A nanobody against an Aerococcus TnpB protein

The target was an RNA-guided endonuclease of the TnpB family from Aerococcus, or possibly one domain of it. The site centred on a helical stretch near the C-terminal end of the chain, bordered by loops and strands.

Target sequence: QHIDYLQQFSQNAYKFGQAELLCRKGKWFLHVSASKEIDSPDETNIQRIVGIDRGLRQILTIADDTAHTTFYSDKSLMKKRRRFKKLRQSLQAKNTKSSRRRLKTIERRENRWMNDVNHQLSKTLVDRYGANTLFVVEDLTNVTFNTTHHRKQDARYEHHSWRFFDFEEKLMYKALESGSQVLKVSAQFTSQRCPKCESIDRANRQQDKHLFTCQNCGYQSNDDRVAAINIQELGHRYLSSEKNPRFEKVVPIQNY

Starting nanobody (VHH) sequence: QVQLVETGGGLVQPGGSLRLSCTASGFLLLLHLMNWVRQAPGKGLEWLSRIRYQFDTIKYADSVKGRFTISRDNAKNTLYLQMNSLQPDDTAVYFCARSPGSTSIQNGKAYSWGQGTQVTVSS

Co-folded model of the target and the binder:
């Protein structure tokens, strides 16, 4: 089982950096710092950059080269997740040998369903944009653990690191098969940076209202849209030979 | 091969106008941060203007604001600089440049440069 993860990474021609061993939910995982071999000054066949924000309520928010934003709603996903949750709660209350066996069956069904959703989403994106596309996603390897507290039991499936990681793996595989690429970028400040004036301020985002309002220039938009646009911006910087593009608050602007 | 070729320079009288063109090959201008930069005789590089890939947001140096206009024709993969009200101290070699998209962009630094086009403003 853990060998399967390593085989997937090796098939995608990634370079491996530092490694650590993690145990989550009774399974062992090798957490490897991976980077794709990319020579950004020589990526002359890229013709489109697509920023992808992965969220809780909107599964994906997409920014492409037309500045249009596409939202993939998760309404039917959330309805089906609630059905699985009800069934799980009923079986957990019984706590019998039979109910524990059925719990394992339900978990396998839910996992297969989530994997199918990720297959459909990744295929939809790759089919929509075709070849010569740089898909850009946030590197979330260190984020999911810090964004979820135990008190948010109802939302834990929405913060599953495996859901985001599984989507990322499927997108990488399908994109490479189609003549496209996936870039992982730092998540730092992607939800706080104004894409119009570049000001970074935590007050720019009103997460409860799904609203972004730049405190410096007044730009307003949906907060997930802004995140996708900022992720796309890092893709543009990557093509301009910035090997590790990221946003920084304190870099001074000199004579320009 | 990445290449930037500037044209449209020349001799012009004070108060006159010129339009510079920069044609790119080997990459798509619309995916990159593009700049105009100049170098007057005996002086260092002076950043003039940039145009971004998102929102087409444009910035100008104070020395040229209101007189110069940057634009881009994506179908022709060509960058333009319309220069009006030219004065003798606008005399320089003008370059288009592809630069980092970072918010920490330093003063006209670039990864790719053209050969430049001479603009001379004299009576």
């Amino acid at each position: 089982q853990h060998i399967d993860y390593l085989q997937q990474f090796s098939q995608n021609a990634y370079k491996f950096g530092q490694a650590e061993l993690l145990c989550r939910k009774g399974k062992w995982f090798l957490h490897v710092s991976a980077s794709k071999e990319i020579d950004s000054p020589d990526e002359t066949n890229i013709q489109r950059i697509v920023g992808i924000d992965r969220g809780l309520r909107q599964i994906l928010t997409i920014a492409d080269d037309t500045a249009h934003t596409t939202f993939y709603s998760d309404k039917s996903l959330m309805k089906k997740r609630r059905r699985f949750k009800k069934l799980r709660q009923s079986l957990q209350a019984k706590n019998t040998k039979s109910s524990r066996r059925r719990l394992k069956t339900i978990e396998r069904r839910e996992n297969r369903w989530m994997n199918d959703v990720n297959h459909q989403l990744s295929k939809t994106l790759v089919d929509r944009y075709g070849a010569n596309t740089l898909f850009v996603v946030e590197d979330l390897t260190n984020v999911t653990f810090n964004t979820t507290h135990h008190r948010k039991q109802d939302a834990r499936y929405e913060h599953h690191s495996w859901r985001f990681f599984d989507f990322e793996e499927k997108l990488m595989y399908k994109a490479l098969e189609s003549g496209s690429q996936v870039l992982k970028v730092s998540a730092q400040f992607t939800s706080q940076r104004c894409p119009k004036c570049e000001s970074i301020d935590r007050a720019n985002r009103q997460q409860d209202k799904h609203l972004f309002t730049c405190q410096n220039c007044g730009y307003q938009s949906n907060d997930d849209r802004v995140a996708a646009i900022n992720i796309q911006e890092l893709g543009h910087r990557y093509l301009s030979s910035e090997k590790n593009p990221r946003f920084e608050k304190v870099v001074p602007i000199q004579n320009y | 091969q990445v290449q930037l070729v500037e044209t449209g320079g020349g001799l012009v009288q004070p108060g006159g106008s010129l339009r510079l063109s920069c044609t790119a090959s080997g990459f798509l201008l619309l995916l990159h941060l593009m700049n105009w930069v100049r170098q007057a005789p005996g002086k260092g590089l002076e950043w003039l203007s940039r145009i971004r890939y998102q929102f087409d947001t444009i910035k100008y140096a104070d020395s040229v604001k209101g007189r110069f206009t940057i634009s881009r024709d994506n179908a022709k993969n060509t960058l333009y600089l319309q220069m009006n009200s030219l004065q003798p101290d606008d005399t320089a070699v003008y370059f288009c440049a592809r630069s980092p998209g970072s918010t920490s962009i330093q003063n006209g630094k670039a990864y790719s440069w053209g050969q430049g086009t001479q603009v001379t403003v004299s009576s």

All structures and binding outcomes here were computed, and none was measured. Residues are numbered sequentially along each chain, without an antibody numbering scheme.

In the starting model, the binder's CDR1 lay against target Gln47, Leu239 and Ser240. CDR2 gathered around target Glu233, with binder Gln54 hydrogen-bonding to target Gln232 and the Ile229 backbone, while CDR3 reached target Glu242. Each step was compared with the baseline, the best design up to that point.

In step 1, G101S produced weaker predicted binding. Binder Gly101 in CDR3 had hydrogen-bonded through its backbone to target Glu242, and the serine variant could not be placed reliably. Glycine's backbone freedom may have mattered in this particular arrangement of the loop.

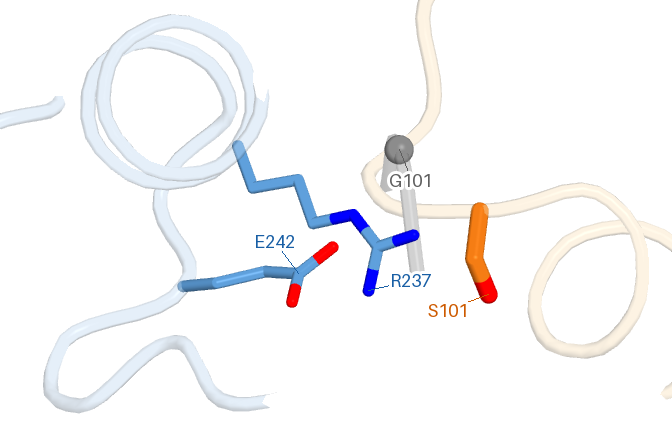
G101S overlaid on the earlier pose near target Arg237 and Glu242, with the old side chain gray, the new one orange and target residues blue. Each close-up shows one of several predicted models, with close polar atoms joined by dashes; a bond that most other predictions lack is treated as absent in the text.

Step 2 assessed R52W, and the binder was predicted to fall far below the baseline. Arg52 in CDR2 had formed salt bridges with target Glu198 and Glu233, despite the like charge of target Arg193 nearby. With tryptophan, no dependable pose emerged. A bulky neutral ring cannot pair with those carboxylates as arginine does, which probably explained the loss.

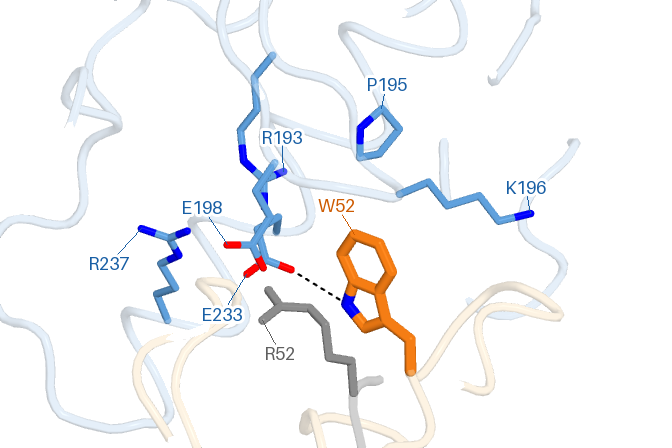
R52W among target Arg193, Glu198 and Glu233.

In step 3, H32F was modelled as an affinity-enhancing change. His32 in CDR1 had rested against target Leu239 and hydrogen-bonded to Ser240. Phenylalanine gave up that bond and lay against target Asp42, Leu239 and Ser240, suggesting that a nonpolar ring suited the leucine patch better. The binder also adopted a different pose, so the gain may not have been purely local. This variant became the baseline.

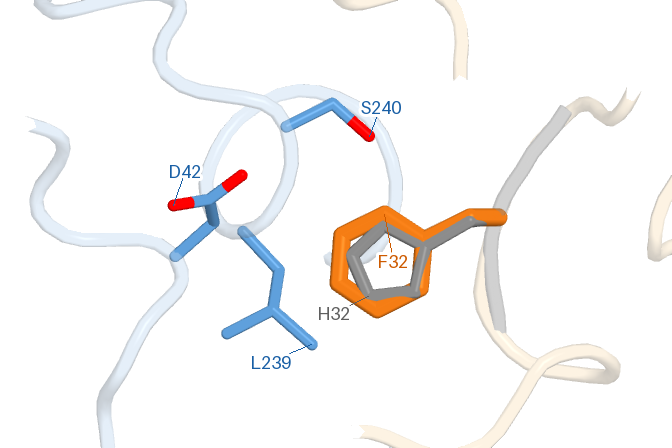
H32F beside target Asp42, Leu239 and Ser240, with the old binder overlaid on the new pose.

Step 4 examined L31I+Y53F, and the result was a large loss in predicted binding. Binder Leu31 had contacted target Gln47 and Leu239, with a backbone hydrogen bond to His236. Binder Tyr53 had lain against target Glu233 and His236 and hydrogen-bonded to the glutamate. The variant had no trustworthy pose. Losing the tyrosine hydroxyl was a plausible cause, but so was isoleucine's branching near the backbone, and the pair could not be separated.

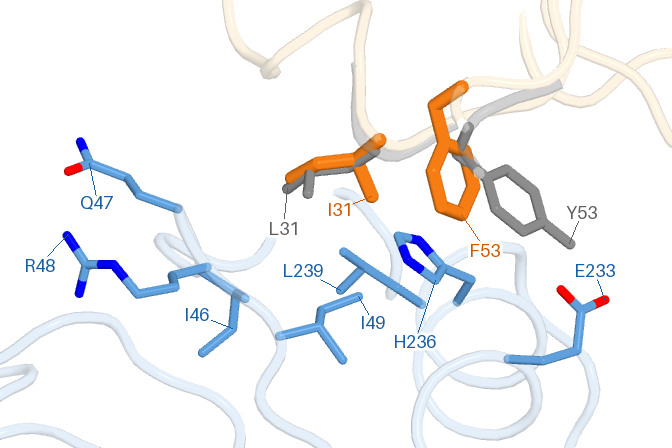
L31I+Y53F with target Gln47, Glu233, His236 and Leu239.

The binder in step 5 carried A110F+Y111D and greatly underperformed the baseline in computed binding. In CDR3, Ala110 had sat against target Gly17 and Tyr111 against target Ala19, whereas the variant's placement was uncertain. Crowding by the new phenylalanine, or a carboxylate where an aromatic ring had covered a nonpolar residue, could each have contributed.

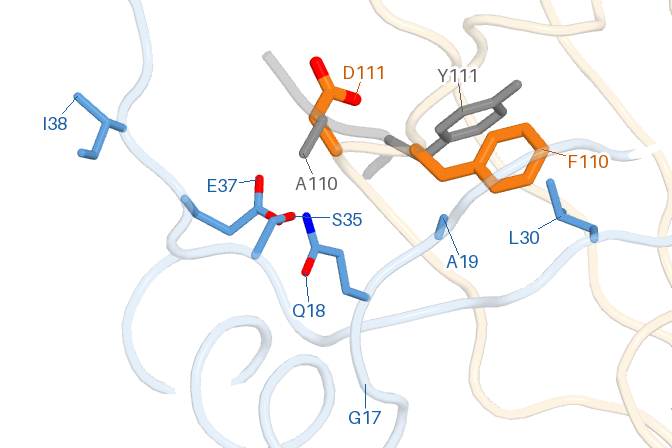
A110F+Y111D near target Gly17, Gln18 and Ala19.

In step 6, G108F+Y111D gave weaker predicted binding. Binder Gly108 had grazed target Gln18, and in the variant's different pose Phe108 found no consistent partner. Binder Asp111 lost the tyrosine's contact with target Ala19 and only brushed Ser240. Its presence in both this step and the previous one cast suspicion on Y111D, although it was not tested alone.

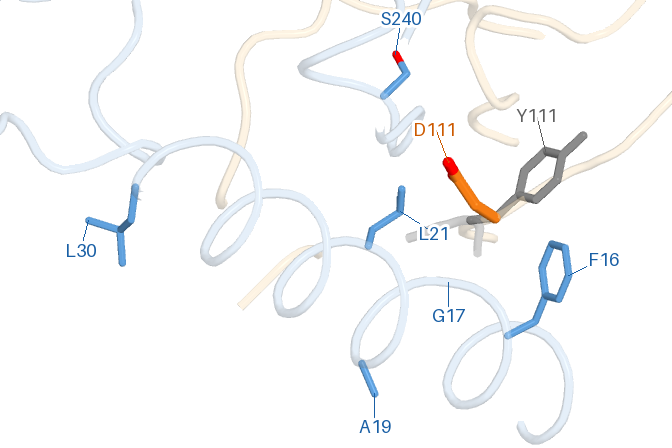
Y111D with target Phe16, Ala19 and Ser240.

Step 7 assessed Y53W, which left the binder far behind the baseline in predicted binding. Binder Tyr53 had combined a hydrogen bond to target Glu233 with packing against Glu233 and His236, and the tryptophan variant did not settle convincingly. Like phenylalanine in step 4, tryptophan is aromatic but lacks the hydroxyl, so an aromatic ring alone appeared insufficient.

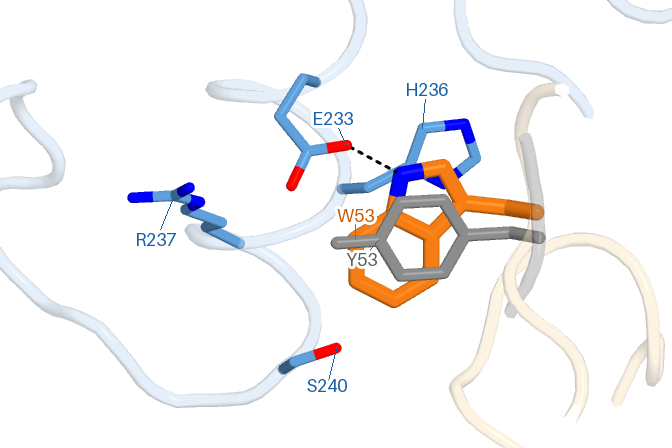
Y53W beside target Glu233, His236 and Arg237.

In step 8, S99Y+K109H was computed to be a strongly affinity-reducing change. In CDR3, Ser99 had only skimmed target Ser240, while Lys109 had leaned on target Ser241. No reliable complex was obtained. Tyrosine may have been too large for its place in the loop, or histidine too short to replace the lysine contact.

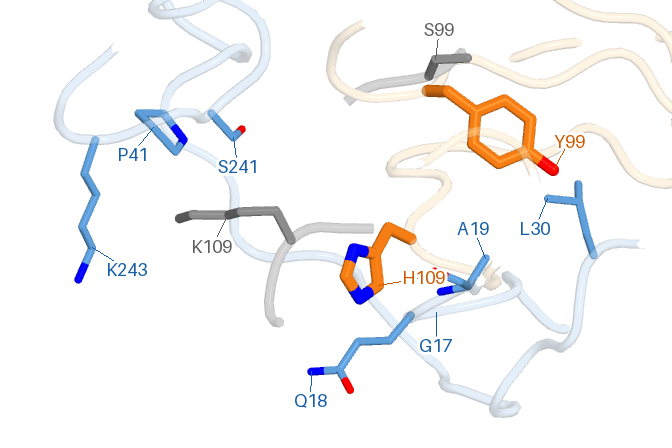
S99Y+K109H overlaid on the earlier pose near target Gln18, Ser241 and Lys243.

Step 9 examined F32M, with a predicted loss relative to the baseline. Binder Phe32 had covered target Asp42, Leu239 and Ser240, but methionine retained only Leu239. The pose shifted, and binder Lys109 came away from target Ser241. A flexible hydrophobic chain apparently could not replace the broad, rigid face of the ring.

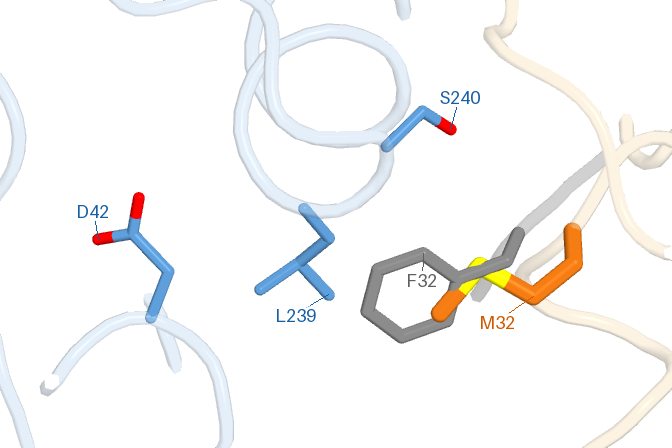
F32M with target Asp42, Leu239 and Ser240.

Carrying F55R+G101L in step 10, the binder was expected to bind far less well than the baseline. Phe55 in CDR2 had nestled among target Pro195, Lys196, Tyr219 and Ile229, and binder Gly101 had shared a backbone-to-backbone hydrogen bond with target Ser240. The variant could not be positioned with confidence. Arginine would bring positive charge to a largely nonpolar patch beside a lysine, while leucine might distort CDR3, and either could have been responsible.

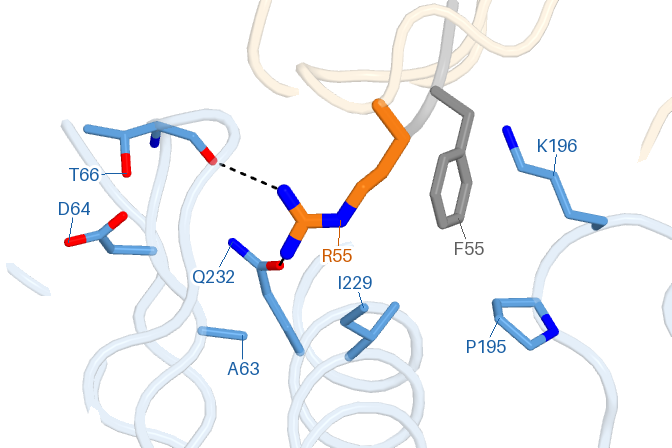
F55R near target Pro195, Lys196 and Ile229.

In step 11, S99T produced much weaker predicted binding. Both serine and threonine at binder position 99 made only glancing contact with target Ser240, so the local contacts did not explain so large a drop. The pose shifted and binder Lys109 lost target Ser241, hinting that the extra methyl group altered the shape of CDR3.

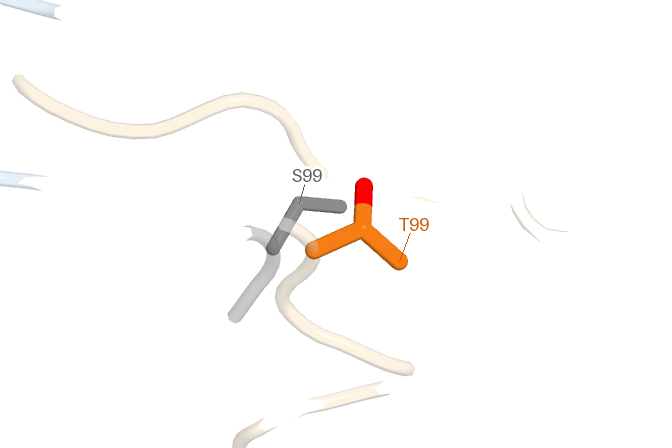
S99T, with no target residue close enough to be drawn.

Step 12 assessed L30R, and the binder was predicted to outperform the baseline. Leu30 in CDR1 had scarcely reached target His236. In a different pose, arginine formed a salt bridge with target Asp65 and a hydrogen bond to the backbone of target Gln47. Its length and charged tip seemed to turn a nearly idle position into a polar anchor. L30R joined H32F in the baseline.

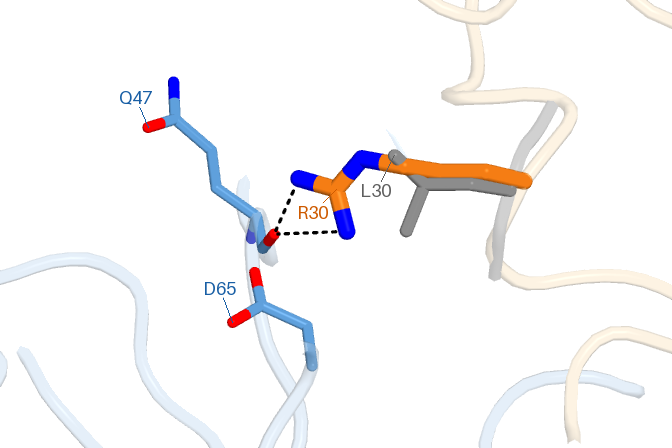
L30R with target Gln47 and Asp65.

In step 13, F32R was modelled as a sharply affinity-reducing substitution. Binder Phe32 had by then been lying against target Glu43, Leu239 and Ser240, and the arginine variant yielded no credible pose. Even with a glutamate nearby, this position appeared to depend on flat nonpolar packing, consistent with phenylalanine also ranking above histidine and methionine.

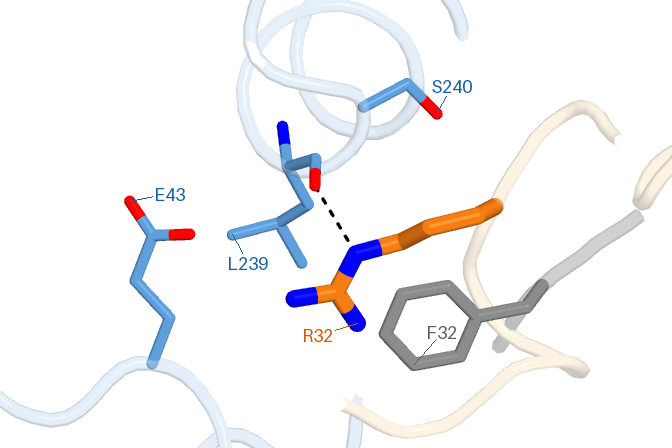
F32R beside target Glu43, Leu239 and Ser240.

Step 14 examined G101S+A110N, and the result was a predicted gain over the baseline. Binder Gly101 had been in only marginal contact with target Glu233, Arg237 and Ser240. With a shift in pose, serine settled against Arg237, while binder position 110 had no stable target contact before or after. G101S had lowered predicted binding in step 1, but the glycine then held a hydrogen bond to target Glu242 that this baseline lacked, so there may have been less to lose. An indirect effect of Asn110 was also possible, and neither substitution could take sole credit. Both were carried forward.

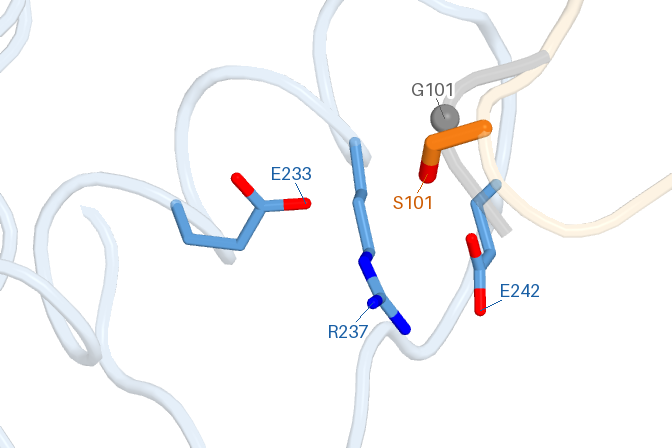
G101S near target Glu233, Arg237 and Glu242, with the old binder overlaid on the new pose.

The binder in step 15 carried F55Q+S99L and fell far short of the baseline in computed binding. Binder Gln55 kept none of phenylalanine's packing against target Pro195, Lys196, Tyr219 and Ile229, and binder Leu99 lost serine's faint contact with target Ser240. As the pose shifted, binder Gln54 lost its hydrogen bond to the target Ile229 backbone and its packing on Glu233, and binder Arg52 approached the like charge of target Arg237. Removing the ring may have loosened CDR2 as a whole, though position 99 had already proved sensitive on its own.

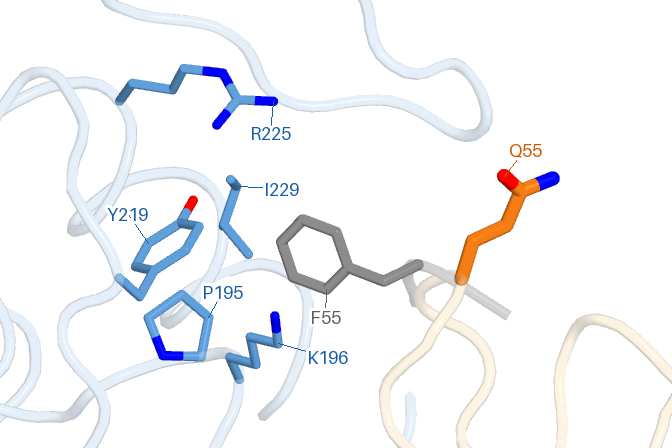
F55Q among target Pro195, Lys196, Tyr219 and Ile229.

The best design was that of step 14, carrying L30R+H32F+G101S+A110N. Its predicted binding was far better than that of the start, and its interface was modelled with confidence.

Final sequence: QVQLVETGGGLVQPGGSLRLSCTASGFLLRLFLMNWVRQAPGKGLEWLSRIRYQFDTIKYADSVKGRFTISRDNAKNTLYLQMNSLQPDDTAVYFCARSPSSTSIQNGKNYSWGQGTQVTVSS

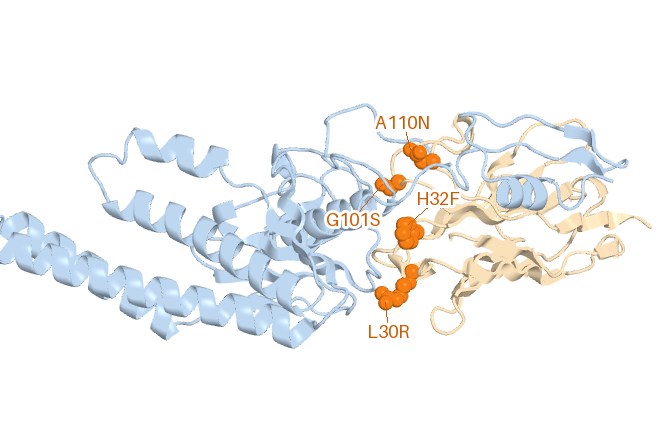
The whole final complex, with the target pale blue, the binder pale orange and the side chains that differ from the start as orange spheres.

Overall, the predictions favored a binder whose CDR1 and CDR2 carried the interface. In CDR1, that meant arginine at 30 for target Asp65 and the Gln47 backbone, and phenylalanine at 32 over target Leu239 and Ser240, alongside the retained leucines at 28 and 31. In CDR2, it meant arginine at 52 for target Glu198 and Glu233, tyrosine at 53 for Glu233 and His236, and probably a nonpolar ring at 55 for the patch around target Pro195 and Tyr219. Binder Gln54 supplied hydrogen bonds but was never varied. In CDR3, the predictions favored serine at 99 and a small residue at 101, where serine was preferred only together with Asn110 in the later background. They argued against tryptophan at 52 or 53, a flexible or positively charged chain at 32, and added bulk at 99. Less certainly, because these came only in paired substitutions, they also disfavored polar residues at 55 and aspartate at 111.